# Reshaping a minibinder against a fibronectin-binding protein

The target is a fibronectin-binding protein from Rhodobacterales, possibly a single domain of it. Its site is a surface of beta strands and adjoining loops, where valines and threonines lie alongside arginines.

Target sequence: MATLATAGQAHDSQILDIAGQYTAQGRHPDGRAYTGPVEIFQQGSEVEIYWSIDGHSYQGRGNVQGRIVTVNWGAATPIVYVVTGRELHGTWDSGTGLERLIPR

Starting binder, 82 residues: MKLKEAIELTEEAFAEITKELEKKGNKAALELWEEEKDSFEEYVKKFFKIQKLNKKAAKIFLNWLKEWIIEYLLEEAERRSQ

Predicted complex (target, then binder):
Amino acid sequence: MATLATAGQAHDSQILDIAGQYTAQGRHPDGRAYTGPVEIFQQGSEVEIYWSIDGHSYQGRGNVQGRIVTVNWGAATPIVYVVTGRELHGTWDSGTGLERLIPR
Amino acid sequence: MKLKEAIELTEEAFAEITKELEKKGNKAALELWEEEKDSFEEYVKKFFKIQKLNKKAAKIFLNWLKEWIIEYLLEEAERRSQ
């Protein structure tokens, strides 16, 4: 059952553990790059995420479903990540913002 | 954009991953890609259902994700060879 995520990734029947510290590397909708620390707290499928980007703090709440992490952080649309390996890759601002979360 | 259109873009991006790995000649990374490709495709399709992107934004995201998947596959293949 190679497709059942036996290669070190969680299967659909289990909730991925993404808690921990990350570095965000992202791109604003206008093209400007940004970086900063991110911390993810997790209890079951529920997550809280804290960003510190360019001297500004942000927080969000979301959930993990399979490899998809959907986070409501106060904007009109959520930031949505896909977990690839140990990283999260996602979009915000309706797809015009990009963000990679790299574990520390 | 329509889900069918997003699926077609995803399949195109994933075909490019295969071609890039074949060009690099990295057999271990290519084998890992073949093991994980369907799982990544399924989750990216779920991503597009949640995130309502226009076509331009979807292409930008998929190109960025393609580059990162390739990087992940090369790194993981190297890790497993050690």

The binder meets this site with helix 2, helix 3 and the loop between them. All structures and binding changes here are computed predictions, not laboratory measurements. Each trial applies one or more swaps to the incumbent, the best design so far.

## Helix 2 and its partners across the binding face

Trial 1 swaps phenylalanine 47 to histidine in helix 2, leucine 53 to methionine in the loop and alanine 57 to lysine in helix 3. Phe47 rests on target Val80 and Thr91, the others on target Gly95. The variant's predicted affinity is far lower than the incumbent's, so the starting design stays. No reliable pose emerges, leaving no contacts to show which swap is responsible.

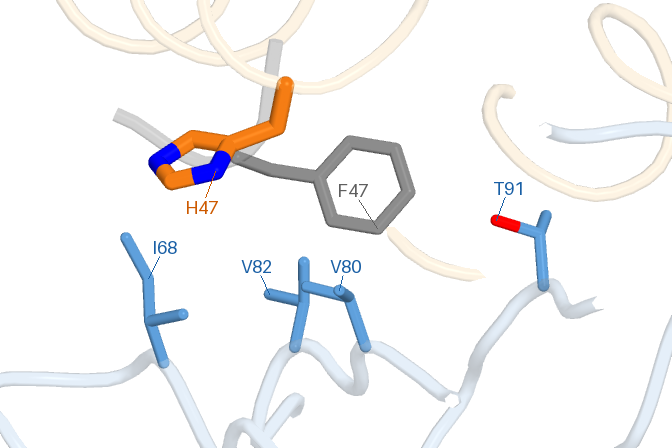
Phenylalanine 47 (gray) to histidine (orange), with target Ile68, Val80, Val82 and Thr91 in blue. In every panel, a dashed line is a polar contact in that particular model; the text goes by what most predictions agree on, which may be fewer bonds.

Trial 2 modifies helix 2 through glutamate 42 to aspartate, at a position with no lasting target contact. Predicted affinity holds steady, and the incumbent stays. Asp42 also makes no lasting contact, which probably explains why shortening the acid matters little.

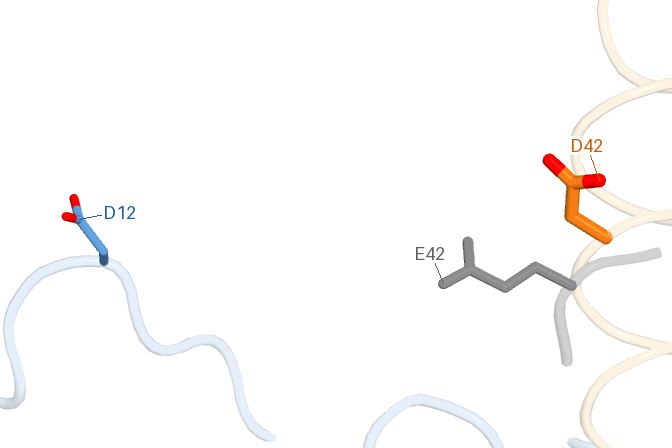
Glutamate 42 to aspartate, with target Asp12.

Trial 3 swaps tyrosine 43 to lysine, alanine 57 to serine and tryptophan 68 to tyrosine. Tyr43, in helix 2, hydrogen-bonds to target Asp12 and lies against Gly66, Arg67 and Ile68. In helix 3, Ala57 touches target Gly95, and Trp68 target His89 and Arg100. With these swaps, modelled association deteriorates sharply, and none is kept. The pose is too uncertain to read, though Lys43 might be repelled by target Arg67.

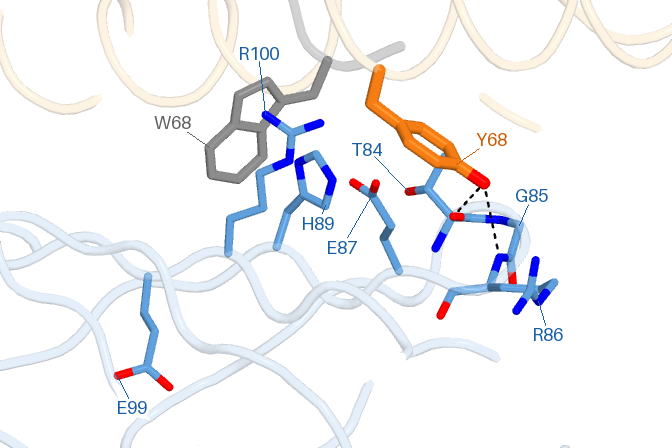
Tryptophan 68 to tyrosine, with target residues including Thr84, His89 and Arg100.

Trial 4 swaps tyrosine 43 to serine, phenylalanine 47 to histidine and leucine 65 to isoleucine. The aromatics have the contacts described above, while Leu65, in helix 3, only grazes target Thr84. The variant is predicted to bind far more avidly and becomes the incumbent.

Ser43 touches target Arg67, which gains a hydrogen bond from binder Ser39. His47 covers target Val80, Val82 and Thr91, hydrogen-bonding to the threonine, and Ile65 meets target Val82, Thr84 and His89. Less bulk at 43 and a polar ring at 47 may seat the helices better, though no swap is isolated. His47 also appears in trial 1, so the accompanying swaps matter.

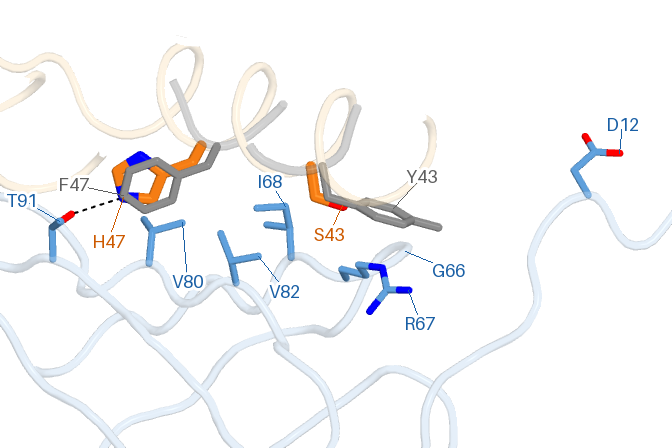
Tyrosine 43 to serine and phenylalanine 47 to histidine, with target residues including Arg67, Val80, Val82 and Thr91.

Trial 5 swaps serine 43 to alanine and alanine 57 to lysine, where the old residues touch target Arg67 and Gly95 respectively. Comment on the pair: predicted to help binding greatly, and carried forward. Ala43 adds target Val82, while Lys57 keeps Gly95 and hydrogen-bonds to the backbone of target Ser94. Binder Phe61 gains target Val82 and Gly90, though binder Leu53 leaves Ser94. A methyl plausibly suits the valine better than a hydroxyl does, but either swap could carry the gain.

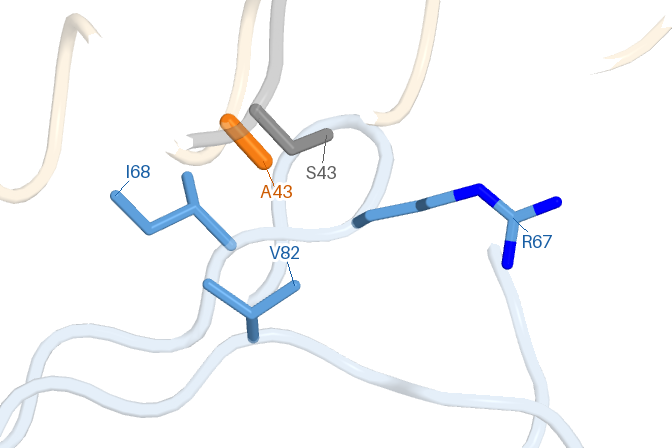
Serine 43 to alanine, with target Arg67, Ile68 and Val82.

## Helix 3 over the strands

Trial 6 swaps phenylalanine 61 to leucine and isoleucine 65 to glycine. Phe61 covers target Val82, Gly90 and Thr91, and Ile65 covers target Val82, Thr84 and His89. Compared with the incumbent, the pair produces looser predicted binding and is dropped. Leu61 merely brushes Thr91, and Gly65 has no persistent contact. Lost packing is the likely cost, and glycine may also weaken the helix.

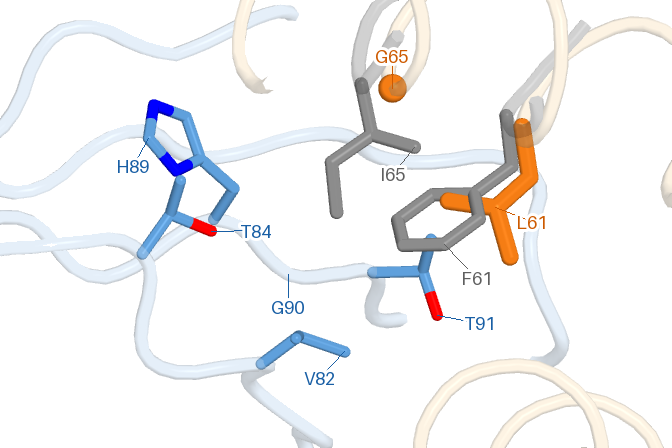
Phenylalanine 61 to leucine and isoleucine 65 to glycine, with target Val82, Thr84, His89, Gly90 and Thr91.

Trial 7 swaps only phenylalanine 61 to threonine, over the same patch. Computed affinity is far lower than the incumbent's, so Phe61 stays. Thr61 retains just target Thr91. Binder Lys57 loses target Ser94 and Gly95, and binder Trp64 loses target His89. The broad ring seems to fill the space over target Gly90 and support neighbouring contacts, as a small polar side chain cannot.

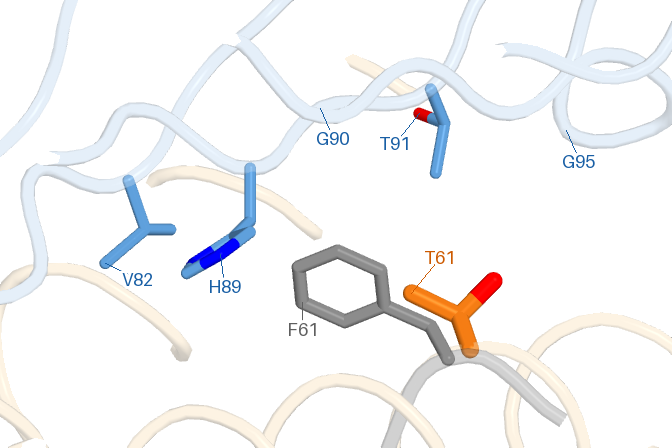
Phenylalanine 61 to threonine, with target residues including Val82, Gly90 and Thr91.

Trial 8 modifies the binder through tryptophan 68 to alanine, removing a ring that lies on target His89 and Arg100. Predicted affinity rises, and the variant becomes the incumbent. Ala68 sits against target Thr84 and His89. Binder Leu53 regains target Ser94, Lys57 trades its Ser94 bond for contact with target Thr96, and binder Phe61 and Tyr72 lose target Val82 and Thr84 respectively. The smaller residue may let helix 3 settle more comfortably.

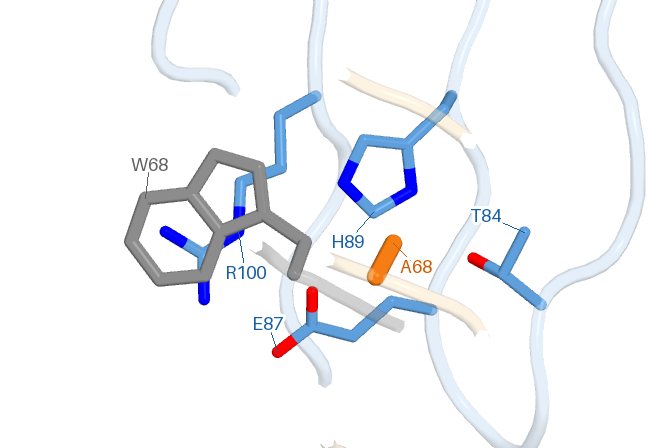
Tryptophan 68 to alanine, with target Thr84, Glu87, His89 and Arg100.

## The arginine flanks and the connecting loop

Trial 9 swaps alanine 43 to tryptophan and, in helix 3, isoleucine 69 to histidine and arginine 80 to isoleucine. Ala43 now touches target Arg67, Ile68 and Val82, Ile69 skims target Thr84, and Arg80 has no stable partner on the target. With these swaps, modelled association deteriorates greatly, and the incumbent stands. Trp43 lies on target Gly66, Arg67 and Ile68, His69 meets Thr84, and Ile80 stays free. The pose moves, and binder Glu36, Ser39 and Phe40 lose their hold on Arg67, suggesting that the indole displaces helix 2.

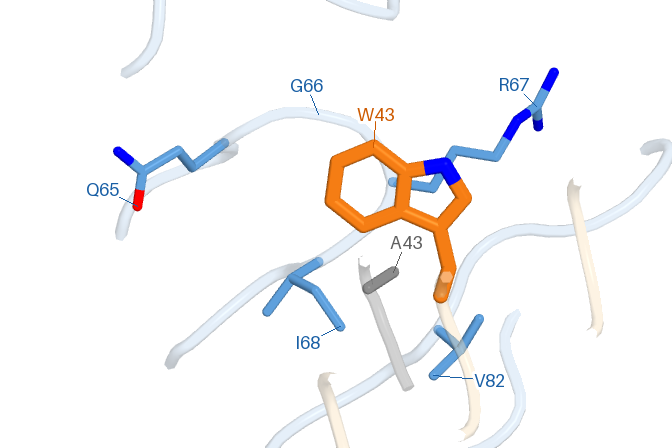
Alanine 43 to tryptophan, with target residues including Gly66, Arg67 and Ile68.

Trial 10 swaps serine 39 to aspartate in helix 2 and tryptophan 64 to phenylalanine in helix 3. Ser39 hydrogen-bonds to target Arg67, and Trp64 spans target His89, Leu98, Glu99 and Arg100. The variant is expected to bind less avidly and is set aside. Phe64 keeps the same partners, whereas Asp39 only grazes target Ala10 and Arg67, forming no salt bridge despite its charge. The lost hydrogen bond is the likelier cause.

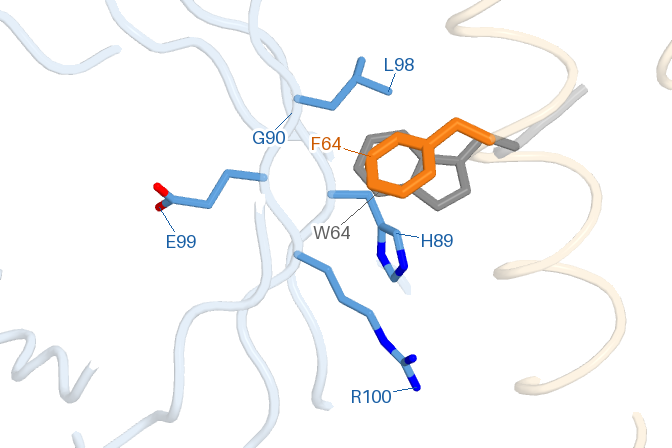
Tryptophan 64 to phenylalanine, with target residues including His89, Leu98 and Arg100.

Trial 11 swaps glutamate 35 to valine, alanine 43 to glutamate and glutamine 51 to glutamate. Glu35, in helix 2, has no regular target contact, and Ala43 touches target Arg67, Ile68 and Val82. From the loop, Gln51 rests on target Val80 and hydrogen-bonds to the backbone of Pro78 and Thr91 and to the Thr91 side chain. Comment on the set: predicted to hurt binding badly, and discarded.

In the shifted pose, Val35 and Glu51 are disengaged, Glu43 keeps only target Ile68, and binder His47 loses its Thr91 bond. Glutamate cannot donate hydrogen bonds as glutamine does, and charge at 43 probably suits the nonpolar patch poorly, so both may contribute.

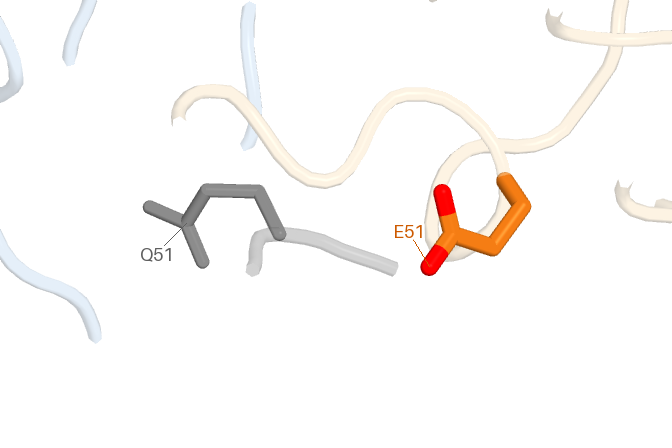
Glutamine 51 to glutamate, with the old binder laid onto the new pose and no target residue near enough to draw.

Trial 12 swaps glutamate 36 to leucine in helix 2, where the acid forms a salt bridge with target Arg67. This produces predicted binding equivalent to that of the incumbent, which stays. Leu36 hardly reaches Arg67, so the bridge apparently adds little, as is common for ion pairs exposed to water.

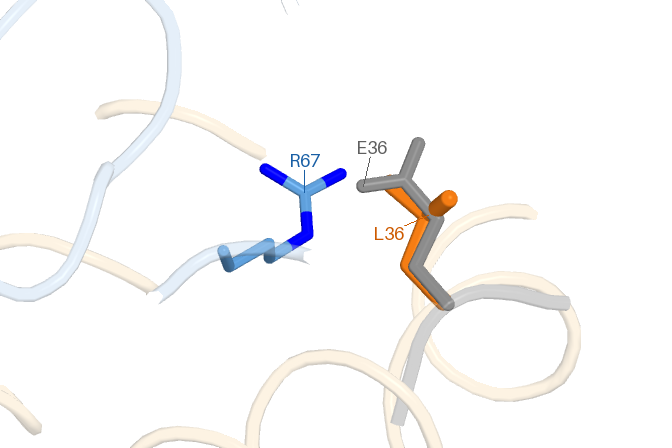
Glutamate 36 to leucine, with target Arg67.

Trial 13 swaps aspartate 38 to serine, tryptophan 64 to asparagine and isoleucine 65 to histidine. Asp38, in helix 2, lacks a lasting target contact, Trp64 covers target His89 and Leu98 through Arg100, and Ile65 touches target Val82 and His89. Predicted affinity is lower, and the incumbent remains. Ser38 stays free, and Asn64 only brushes His89 and Arg100. His65 keeps the old partners and hydrogen-bonds to target Thr84, which seemingly cannot offset the aromatic surface lost at 64.

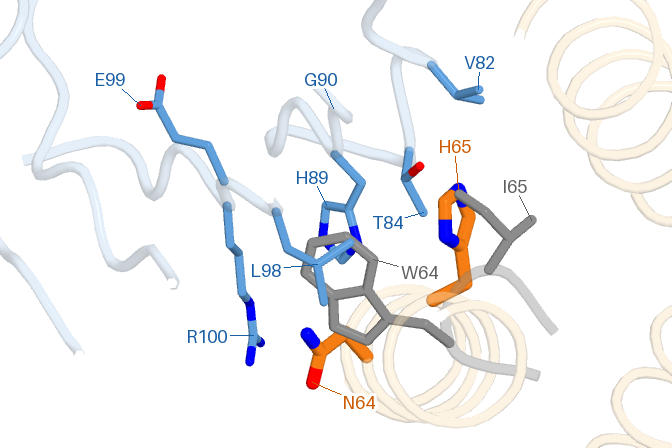
Isoleucine 65 to histidine and tryptophan 64 to asparagine, with target residues including Thr84, His89, Leu98 and Arg100.

## The early turns of helix 2 and the face of helix 3

Trial 14 modifies the binder through aspartate 38 to asparagine, neutralising a residue that does not engage the target. Computed affinity holds steady, and the swap is not kept. Asn38 is equally uninvolved, so this charge probably matters little.

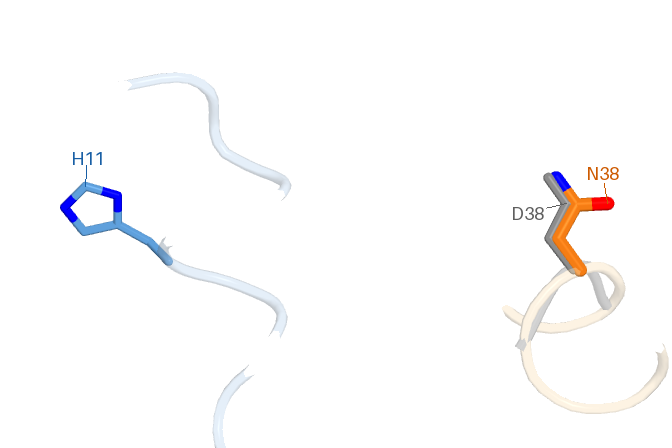
Aspartate 38 to asparagine, with target His11.

Trial 15 swaps phenylalanine 40 to methionine in helix 2, where the ring leans on target Arg67 and Thr84. With this swap, modelled association seems to hold, and the incumbent stays. Met40 keeps both partners, suggesting that a flexible hydrophobe can replace the ring. Binder Glu76 gains a salt bridge to target Arg86, while some packing is lost elsewhere.

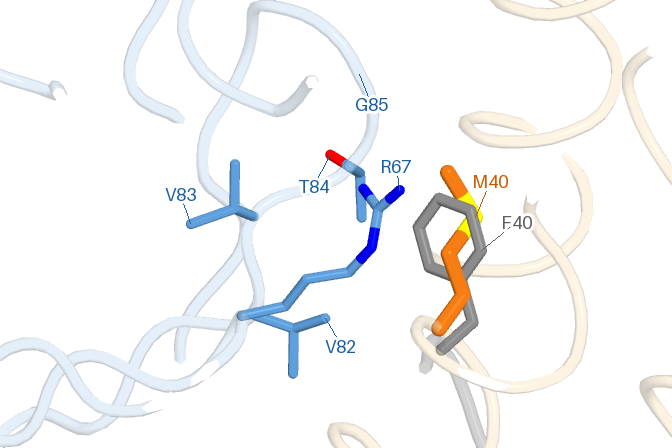
Phenylalanine 40 to methionine, with target residues including Arg67, Val82 and Thr84.

Trial 16 swaps aspartate 38 to alanine, lysine 57 to glutamine and tryptophan 64 to phenylalanine. Asp38 is free, Lys57 touches target Gly95 and Thr96, and Trp64 covers target His89 and Leu98 through Arg100. The variant is predicted to bind about as well as the incumbent and is not adopted. Ala38 remains free, Gln57 keeps Gly95, and Phe64 covers the same patch. Phenylalanine thus appears adequate at 64, which points further toward Asp39 as the cost in trial 10.

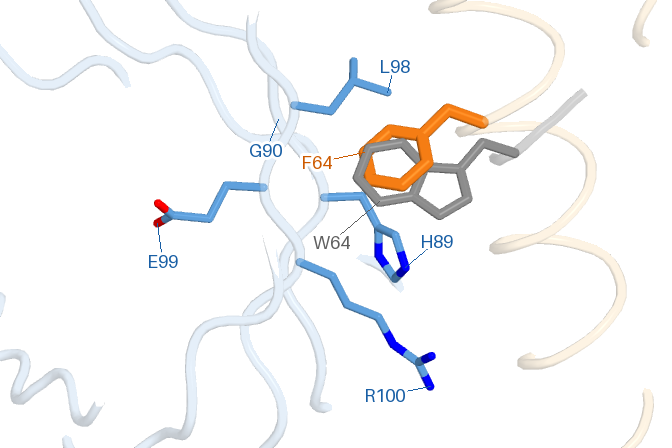
Tryptophan 64 to phenylalanine, with target His89, Gly90, Leu98, Glu99 and Arg100.

Trial 17 swaps glutamate 36 to aspartate, phenylalanine 40 to serine and alanine 43 to leucine. All the old residues contact target Arg67, with Phe40 also on target Thr84 and Ala43 on target Ile68 and Val82. The set produces looser predicted binding than the incumbent and is dropped. Asp36 loses the salt bridge, Ser40 hydrogen-bonds to Arg67, and Leu43 keeps alanine's partners. The binder shifts, breaking hydrogen bonds from its Ser39 to Arg67 and its Lys46 to target Gln65. Added bulk at 43 and lost packing at 40 are both plausible causes.

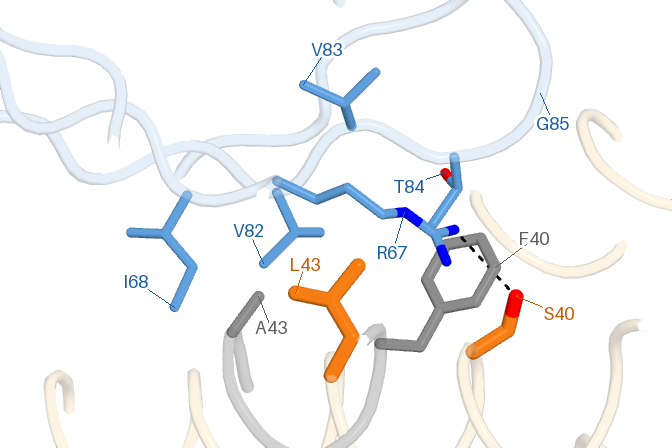
Alanine 43 to leucine and phenylalanine 40 to serine, with target residues including Arg67, Ile68, Val82 and Thr84.

## The whole interface

The best design is the incumbent from trial 8, carrying Ala43, His47, Lys57, Ile65 and Ala68. Its interface is modelled with confidence, and its predicted binding is far better than the starting design's.

Final sequence: MKLKEAIELTEEAFAEITKELEKKGNKAALELWEEEKDSFEEAVKKHFKIQKLNKKKAKIFLNWIKEAIIEYLLEEAERRSQ

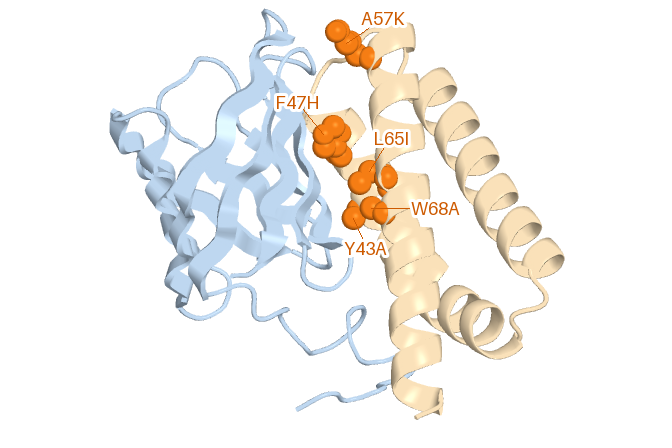
The final complex, with the target pale blue, the binder pale orange and side chains that differ from the start as orange spheres.

On helix 3, the predictions favor phenylalanine at binder position 61, over target Gly90 and Thr91, and alanine rather than tryptophan at 68. Single swaps support both. Combined swaps suggest an aromatic at 64, against target His89, Leu98 and Arg100, and isoleucine at 65, beside target Val82. Lysine or glutamine seems acceptable at 57.

On helix 2 and the loop, they favor a very small residue at 43, histidine at 47 and glutamine at 51 to hydrogen-bond with target Thr91, and serine at 39 for target Arg67, though none of these is tested alone. Position 40 accepts phenylalanine or methionine, and the single swaps at 36, 38 and 42 make little difference.

The predictions argue against bulk or charge at 43, small polar replacements for the rings at 61 and 64, and acids in place of the neutral hydrogen-bonding residues at 39 and 51.